# An antibody Fv against an archaeal acylphosphatase

The binder covers a surface of an archaeal acylphosphatase formed by two helices, a short loop and a neighbouring strand. This surface mixes charged side chains with aromatic and aliphatic ones. Every structure and outcome here is a computer prediction of the interface, and none comes from a laboratory measurement.

The target's sequence is: MDEIQSLFKERARIHILVYGKVQGVFFRDYTKKEADKLGLTGWVKNIDDAVEIIAEGDKTKLREFILNCQKGNPLSKVEKTDYKWEEYTGKFDRFFINY

The starting Fv is: VH: DVQLQESGPSLVKPSQTLSLTCSVTGDSITDDYWSWIRKFPGNRLEYMGFVSYSGGTNYNPSLKSRISITRDTSKNQYYLDLNSVTTEDTATYYCANDTQYYWGQGTLVTVSA VL: DIVLTQSPATLSVTPGNSVSLSCRASQSVDFFLHWYQQKSHESPRLLIKYADVRESGIPSRFSGSGSGTDFTLSINSVETEDFGMYFCQQVIGQPRTFGGGTKLEIK

The predicted pose of the binder on its target:
Amino acid sequence: MDEIQSLFKERARIHILVYGKVQGVFFRDYTKKEADKLGLTGWVKNIDDAVEIIAEGDKTKLREFILNCQKGNPLSKVEKTDYKWEEYTGKFDRFFINY
Amino acid sequence: DVQLQESGPSLVKPSQTLSLTCSVTGDSITDDYWSWIRKFPGNRLEYMGFVSYSGGTNYNPSLKSRISITRDTSKNQYYLDLNSVTTEDTATYYCANDTQYYWGQGTLVTVSA
Amino acid sequence: DIVLTQSPATLSVTPGNSVSLSCRASQSVDFFLHWYQQKSHESPRLLIKYADVRESGIPSRFSGSGSGTDFTLSINSVETEDFGMYFCQQVIGQPRTFGGGTKLEIK
């Protein structure tokens, strides 16, 4: 089926670092909600002065997800979003928050 | 299908506030990002800003002191207020949603004394 | 602001011929570039998103390519319905910006 083959052909992985007023403002909850809407797997966690995200799934959906991280939720103020494409692993079955 | 329709005055005097409404049908404004874009005479397009599904806003810095984008989820409408207009704000104004790329038909607003 | 420079400003073509439209960014936008068509008295219509992803319902004669700073919209075998304005837009830089447009007209 074209839909199934398209899913396997366009899978990717992205590693994202988000800087700004992004800790303690429900940004990780926002990230999970956006990832779930887009059918993405992976995780989000707070590190030092940033939020770190690994996401896998459809490449077009991952592109949209990067823009959503840049936009942020109402309580957050995203100042910088760095990202790097990585090789798809297929090792995640859901998107979850690391506390 | 999603449909967007701009409404408001076609003529505004300098120094007044330009106020427009976008009425949305076929989708809820709680599900996307909802933007305003304007087209000046001479075909130059400018992205003005958006209001998100959760109520957050993002504005073009060149307009930040004058622009406000708000919404009323009970009416499924969102709004543009542009303060202290000049003749340079004469343009066709479009509302649009950000992830599905539907645009309204546009409304020409002329700023003239 | 990221400046998008579209060339040529006007492109005259006989229907049936193929054309390429250029959009150049003043700094890298990765693949965060969209292409729109706007015919007279109509709203813009998305053709291509993220440099090379054709929007649903867009004829296969439209294709996009490029990344970083140099982008191309290709139209194979231009049809009479294709005449109008074409705009590129970048969506990663703040603010988002549009190119100045290319007018595609009958030769």

Residues are numbered sequentially along each chain. Binder residues are called heavy-chain or light-chain, and all others belong to the target. Each variant is built on and compared with the current lead, initially the starting Fv.

## The rim of the interface

Does editing heavy-chain Tyr53 to Arg and heavy-chain Asp98 to Tyr raise predicted binding, lower it or leave it unchanged? The tyrosine packs against and hydrogen-bonds to Glu34, and the aspartate forms a salt bridge with Lys71.

It lowers it sharply, and the variant has no reliable pose. Removing a charge partner of Lys71 may be costly, as may placing arginine near Lys33 and Lys37.

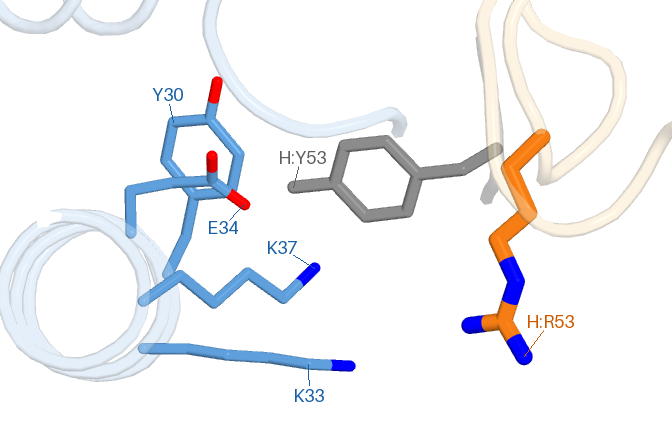
Heavy-chain Tyr53 to Arg near Tyr30, Lys33, Glu34 and Lys37, with the old side chain gray, the new one orange and target residues blue. Throughout, dashed lines are the polar contacts of just the one model drawn; the text counts only contacts that most of the models share.

Could heavy-chain Ser54 to Tyr with light-chain Tyr50 to Asp weaken the predicted interaction? The serine rests on Pro74, while the tyrosine lies against Thr60 and Arg63, with a backbone hydrogen bond to the latter.

Yes, it likely weakens it greatly. No convincing complex emerges. Aspartate could complement Arg63 in charge, but probably cannot replace the ring's broad surface.

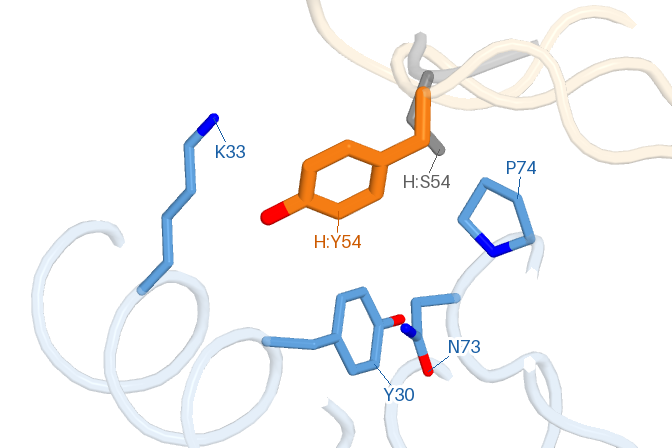
Heavy-chain Ser54 to Tyr near Tyr30, Lys33, Asn73 and Pro74.

Is predicted binding impaired by heavy-chain Ser54 to Asp with light-chain Asp30 to Glu? The serine touches Pro74, and the aspartate packs against and hydrogen-bonds to Tyr83.

Yes, it is impaired, and the pose becomes uncertain. A charge may suit the nonpolar proline poorly, or the longer glutamate may misplace the bond to Tyr83.

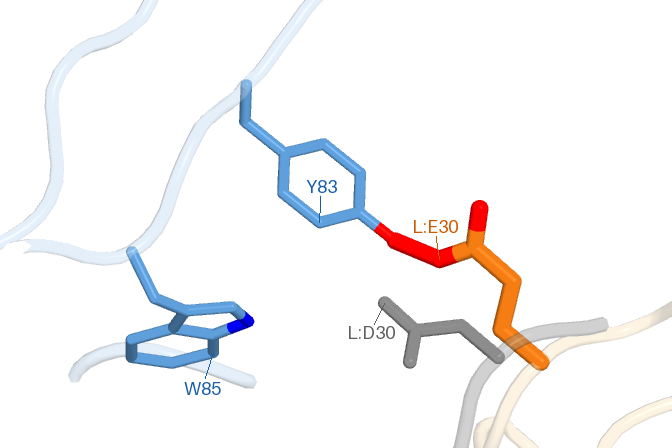
Light-chain Asp30 to Glu beside Tyr83 and Trp85.

How does a variant with heavy-chain Tyr53 to Phe, heavy-chain Ser54 to Lys and light-chain Val91 to Pro compare with the current lead? The tyrosine bonds to Glu34, the serine meets Pro74, and the valine grazes Leu67 and Gln70.

It probably underperforms by a wide margin. With no dependable pose, the cause is open: phenylalanine lacks the hydrogen-bonding hydroxyl, lysine adds charge near the target's lysines, and proline may distort its loop.

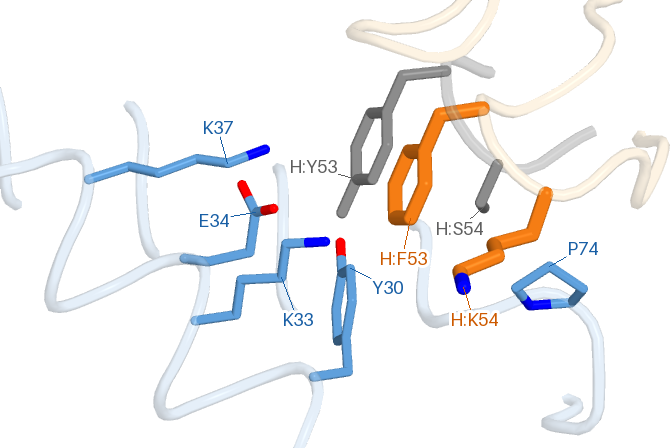
Heavy-chain Tyr53 to Phe and Ser54 to Lys near Tyr30, Lys33, Glu34, Lys37 and Pro74.

## The helix from Thr60 to Lys71 and its flanks

Which way does predicted binding move with light-chain Asp30 to Glu, Phe32 to Tyr and Ile92 to Gly? The aspartate bonds to Tyr83, the phenylalanine nestles among Arg63, Ile66, Leu67 and Tyr83, and the isoleucine has a backbone hydrogen bond to Gln70.

It falls steeply, leaving no trustworthy placement. The added hydroxyl may fit badly in a largely nonpolar patch, and glycine may loosen its loop.

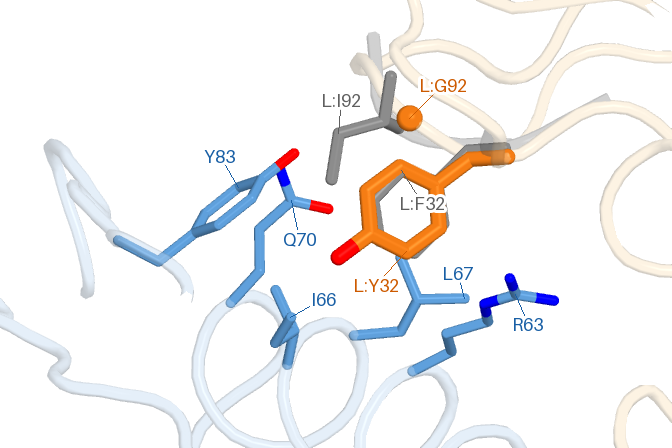
Light-chain Phe32 to Tyr and Ile92 to Gly, laid onto the earlier design's pose, near Arg63, Ile66, Leu67, Gln70 and Tyr83.

Could heavy-chain Ser52 to Met, heavy-chain Thr99 to Ser and light-chain Val53 to Thr weaken the predicted interaction? The serine makes no lasting contact, the threonine packs against Glu64, and the valine brushes Thr60 and Arg63.

That is unlikely; they should strengthen it, and this variant becomes the current lead. Heavy-chain Met52 reaches Tyr30 and Pro74, and light-chain Thr53 hydrogen-bonds to Arg63. Heavy-chain Asp31 gains a backbone hydrogen bond to Lys37, and heavy-chain Tyr53 now meets Lys33. The added nonpolar cover and polar pairing plausibly outweigh heavy-chain Ser99 leaving Glu64 and light-chain Phe32 leaving Arg63.

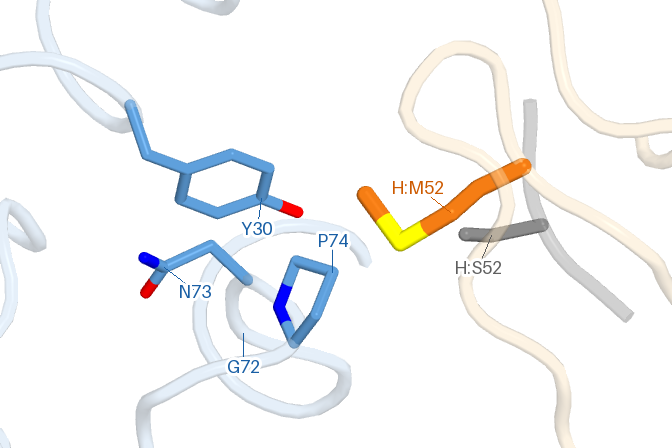
Heavy-chain Ser52 to Met near Tyr30, Gly72, Asn73 and Pro74.

Is modelled binding impaired by heavy-chain Phe50 to Leu, heavy-chain Tyr53 to Ser and light-chain Tyr50 to Met? The phenylalanine leans on Lys71, and the heavy-chain tyrosine covers Tyr30, Lys33 and Glu34, bonding to the last. The light-chain tyrosine spans Thr60, Arg63 and Leu67 and hydrogen-bonds to the Glu64 backbone.

Yes, severely, and no clear pose remains. Every edit removes a ring, so lost packing is a likely cause.

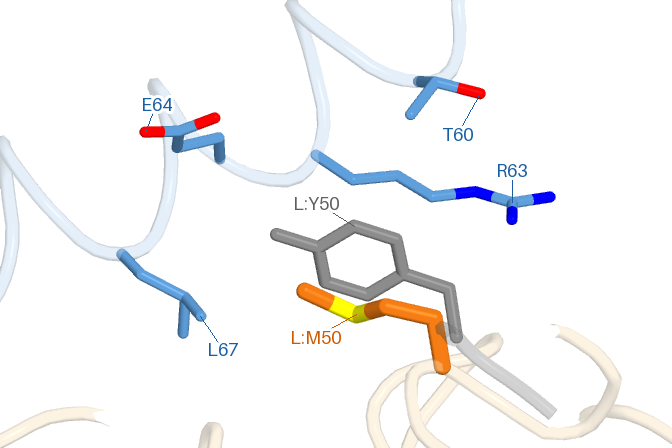
Light-chain Tyr50 to Met near Thr60, Arg63, Glu64 and Leu67.

How do heavy-chain Phe50 to Asp, heavy-chain Gly56 to Val and light-chain Tyr50 to Gln fare against the current lead? The phenylalanine contacts Lys71, the glycine skims Pro74, and the tyrosine lies along the helix from Thr60 to Leu67.

They probably fall far short, and the binder's position is unresolved. Smaller polar groups seem poor substitutes for these rings, and valine may strain a turn that glycine allows.

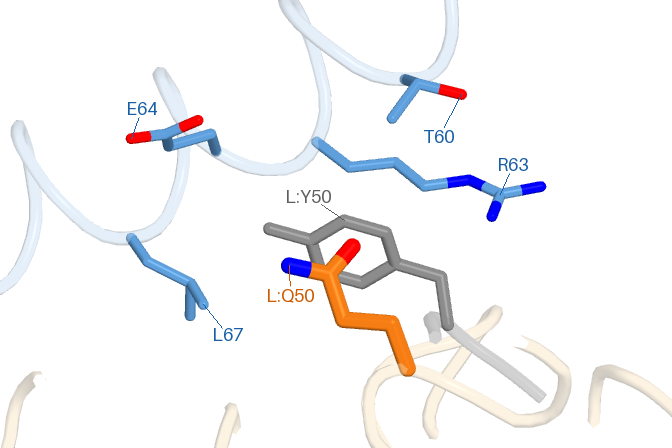
Light-chain Tyr50 to Gln near Thr60, Arg63, Glu64 and Leu67.

Is predicted binding increased, decreased or unchanged by heavy-chain Tyr33 to Thr, heavy-chain Phe50 to Glu and light-chain Phe32 to Ile? The tyrosine hydrogen-bonds to Tyr30 and touches Glu34, Asn68 and Lys71. The heavy-chain phenylalanine also meets Lys71, and the light-chain one covers Ile66, Leu67 and Tyr83.

It is greatly decreased, without a credible pose. Any attraction between the glutamate and Lys71 apparently fails to offset the lost packing.

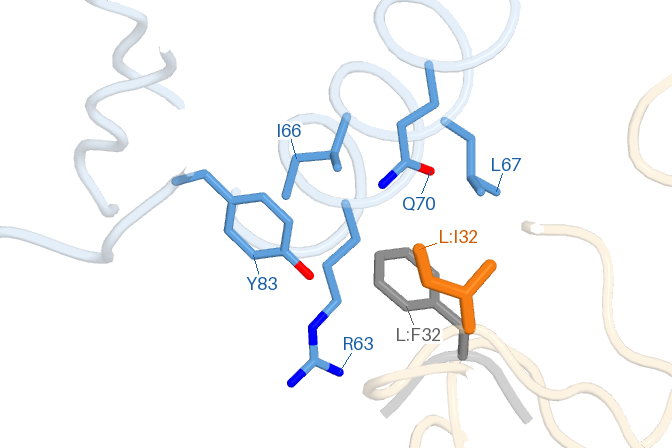
Light-chain Phe32 to Ile near Arg63, Ile66, Leu67, Gln70 and Tyr83.

## The strand and the outer helix

Might light-chain Phe31 to Val with light-chain Phe32 to Trp weaken the computed interaction? The first ring touches Arg63, Tyr83 and Trp85, and the second Ile66, Leu67 and Tyr83.

Yes, it likely does. The tryptophan keeps the old contacts, reaches Arg63 and hydrogen-bonds to Tyr83, but the valine makes no stable contact. Light-chain Tyr50 loses Thr60, and light-chain Ile92 loses its backbone bond to Gln70. Valine may be too short, or tryptophan may displace its neighbours.

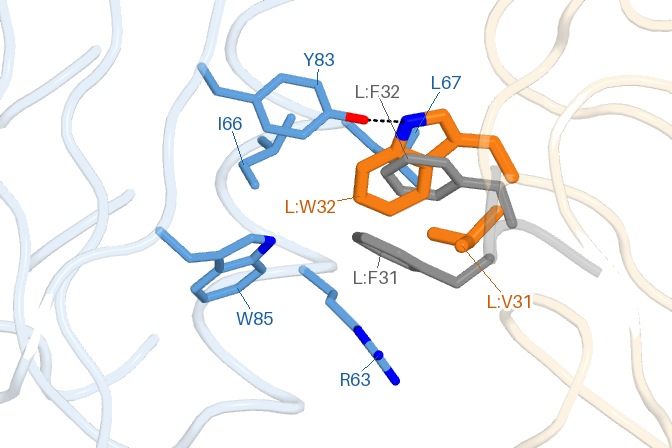
Light-chain Phe31 to Val and Phe32 to Trp near Arg63, Ile66, Leu67, Tyr83 and Trp85.

Does predicted binding suffer with heavy-chain Asp31 to Trp, heavy-chain Phe50 to Tyr and light-chain Lys49 to His? The aspartate has a backbone bond to Lys37, the phenylalanine packs against Lys71, and the lysine, a framework residue, touches Thr60.

No, it is roughly preserved, and the edits are not kept. The tryptophan retains the backbone bond, the tyrosine still meets Lys71, and the histidine only grazes Thr60. Keeping a ring against Lys71 may explain the tolerance.

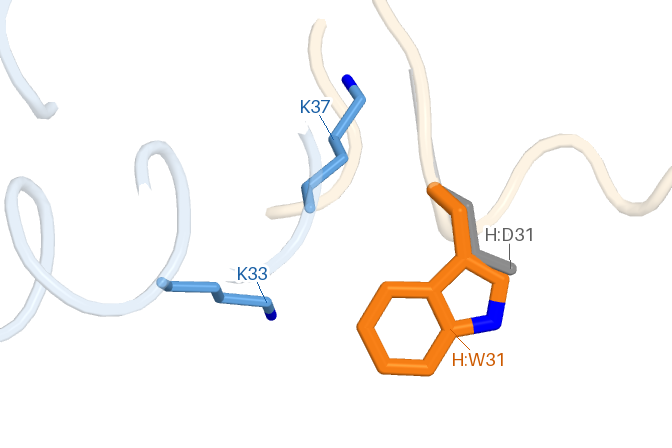
Heavy-chain Asp31 to Trp near Lys33 and Lys37.

How does the variant with heavy-chain Phe50 to Trp, heavy-chain Tyr53 to Thr and light-chain Thr53 to Ile measure up? The phenylalanine contacts Lys71, the tyrosine engages Tyr30, Lys33 and Glu34, and the threonine bonds to Arg63.

It probably underperforms the current lead. The tryptophan stays on Lys71, but the new threonine has no lasting contact, the isoleucine cannot bond to Arg63, and heavy-chain Asp31 releases Lys37. These losses seem to outweigh light-chain gains, where Asp30 bonds to Trp85 and Phe32 and Tyr50 add contact with Arg63.

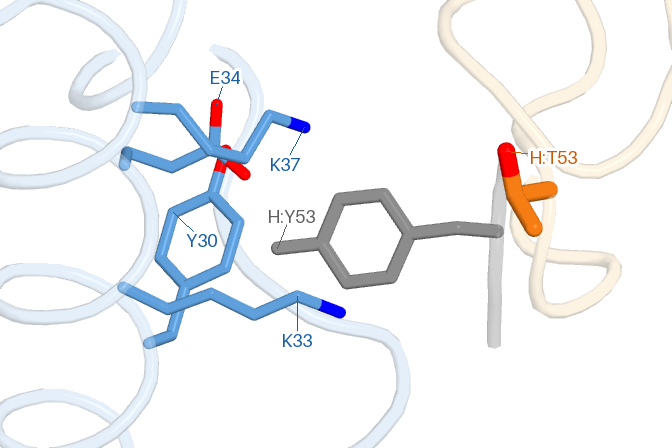
Heavy-chain Tyr53 to Thr near Tyr30, Lys33, Glu34 and Lys37.

## Around Lys71 and Arg63

Does predicted binding rise, fall or hold with heavy-chain Tyr33 to Asn and light-chain Phe31 to Ile? The tyrosine bonds to Tyr30 and touches Glu34, Asn68 and Lys71, while the phenylalanine meets Arg63, Tyr83 and Trp85.

It falls heavily, and no firm pose is found. Both edits swap a ring for a smaller neutral group, probably giving up contact with little in return.

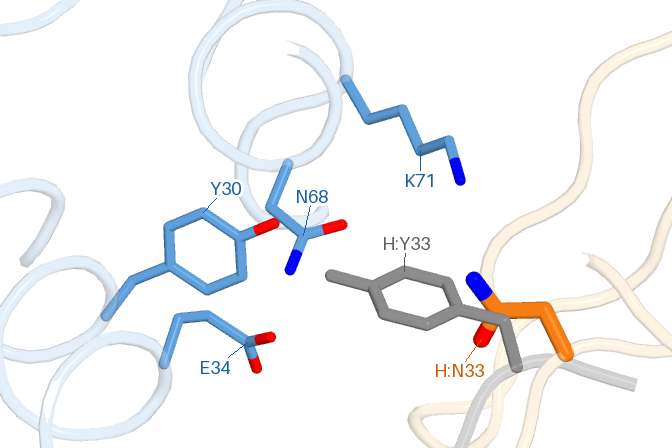
Heavy-chain Tyr33 to Asn near Tyr30, Glu34, Asn68 and Lys71.

Could heavy-chain Tyr33 to Asp, light-chain Val29 to Ile and light-chain Gln94 to Asn weaken the predicted interaction? The tyrosine sits among Tyr30, Glu34, Asn68 and Lys71, the valine has no regular contact, and the glutamine brushes Gln70.

Probably not; they should strengthen it, and the variant becomes the current lead. Heavy-chain Asp33 forms a salt bridge with Lys71, which heavy-chain Met52 now also touches, while heavy-chain Asp31 loses its bond to Lys37. Neither new light-chain residue contacts the target steadily. Charge pairing, which asparagine and threonine cannot offer, is a plausible explanation, although no variant isolates it.

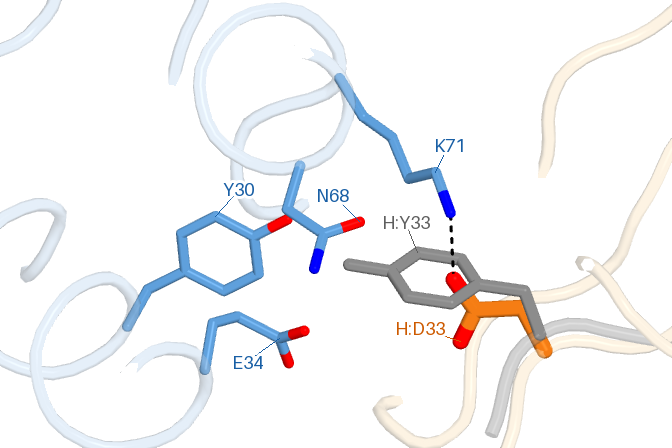
Heavy-chain Tyr33 to Asp near Tyr30, Glu34, Asn68 and Lys71.

Is computed binding impaired by light-chain Phe31 to Glu with light-chain Ile92 to Thr? In the current lead, the phenylalanine packs against Arg63 and Trp85, and the isoleucine against Leu67 and Gln70.

Not at all; it is enhanced, and both edits carry forward. The glutamate lies along Arg63 and forms a salt bridge with it, and the threonine hydrogen-bonds to Gln70. Light-chain Phe32 regains Arg63, while heavy-chain Met52 leaves Tyr30. Matched polar partners appear to repay the lost packing, though the two edits cannot be separated.

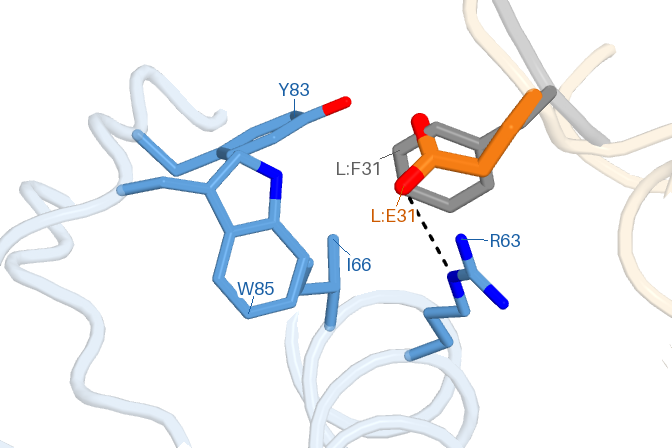
Light-chain Phe31 to Glu near Arg63, Ile66, Tyr83 and Trp85.

How do heavy-chain Asp33 to Lys, heavy-chain Ser54 to Asp and light-chain Glu31 to Gln compare with the current lead? The aspartate and glutamate form salt bridges with Lys71 and Arg63 respectively, and the serine rests on Pro74.

The variant probably underperforms. The new lysine packs against like-charged Lys71, the glutamine only hydrogen-bonds to Arg63, and the new aspartate scarcely reaches Pro74. Heavy-chain Asp31 recovers Lys37 and heavy-chain Tyr53 meets Tyr30, but losing the salt bridges likely matters more.

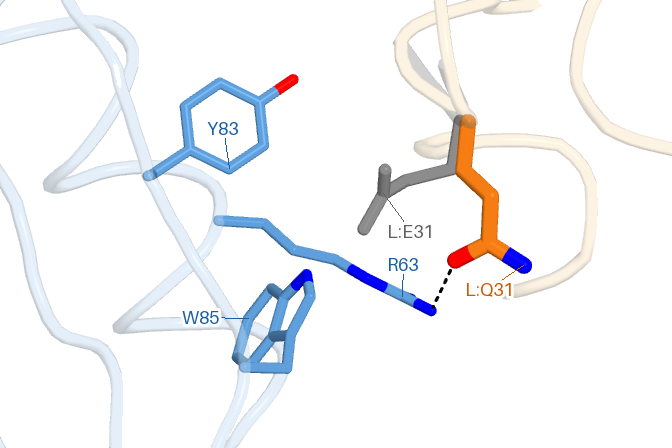
Light-chain Glu31 to Gln near Arg63, Tyr83 and Trp85.

## The whole interface

The best design carries heavy-chain Asp33, Met52 and Ser99 with light-chain Ile29, Glu31, Thr53, Thr92 and Asn94. It is predicted to bind far better than the starting Fv, and its modelled interface is well defined.

Its sequence is: VH: DVQLQESGPSLVKPSQTLSLTCSVTGDSITDDDWSWIRKFPGNRLEYMGFVMYSGGTNYNPSLKSRISITRDTSKNQYYLDLNSVTTEDTATYYCANDSQYYWGQGTLVTVSA VL: DIVLTQSPATLSVTPGNSVSLSCRASQSIDEFLHWYQQKSHESPRLLIKYADTRESGIPSRFSGSGSGTDFTLSINSVETEDFGMYFCQQVTGNPRTFGGGTKLEIK

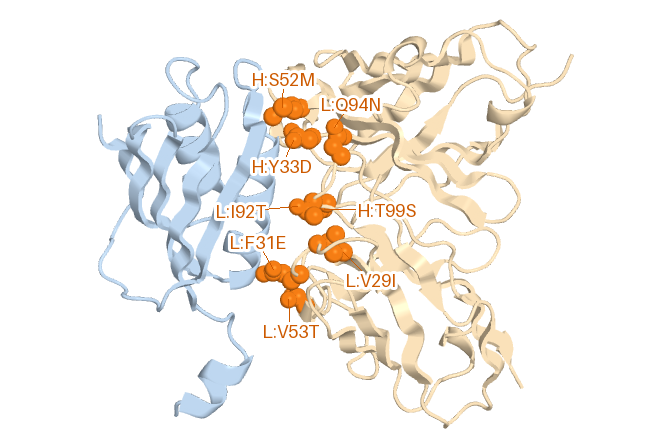
The final complex, with the target pale blue, the binder pale orange and side chains that differ from the start as orange spheres.

The predictions favor acidic partners for the target's Lys71 and Arg63: heavy-chain Asp33 and Asp98 for the lysine, and light-chain Glu31 and Asp52 for the arginine. Light-chain Arg96 still places a like charge near Lys71, and no variant tests its effect.

They also favor rings at heavy-chain 50 against Lys71 (phenylalanine or tyrosine), heavy-chain Tyr53 against Lys33 and Glu34, light-chain Tyr50 along Thr60, Arg63 and Leu67, and light-chain Phe32 over Ile66, Leu67 and Tyr83. Heavy-chain Met52 and the small Ser54 cover Pro74, while light-chain Asp30, Thr53 and Thr92 supply short hydrogen-bonding groups for Tyr83, Arg63 and Gln70.

Because the edits come in groups, the cautions are inferences. The predictions disfavor removing those rings, even for an acid, putting bulk or charge at heavy-chain 54, and neutralizing or reversing the acids that meet Lys71 and Arg63.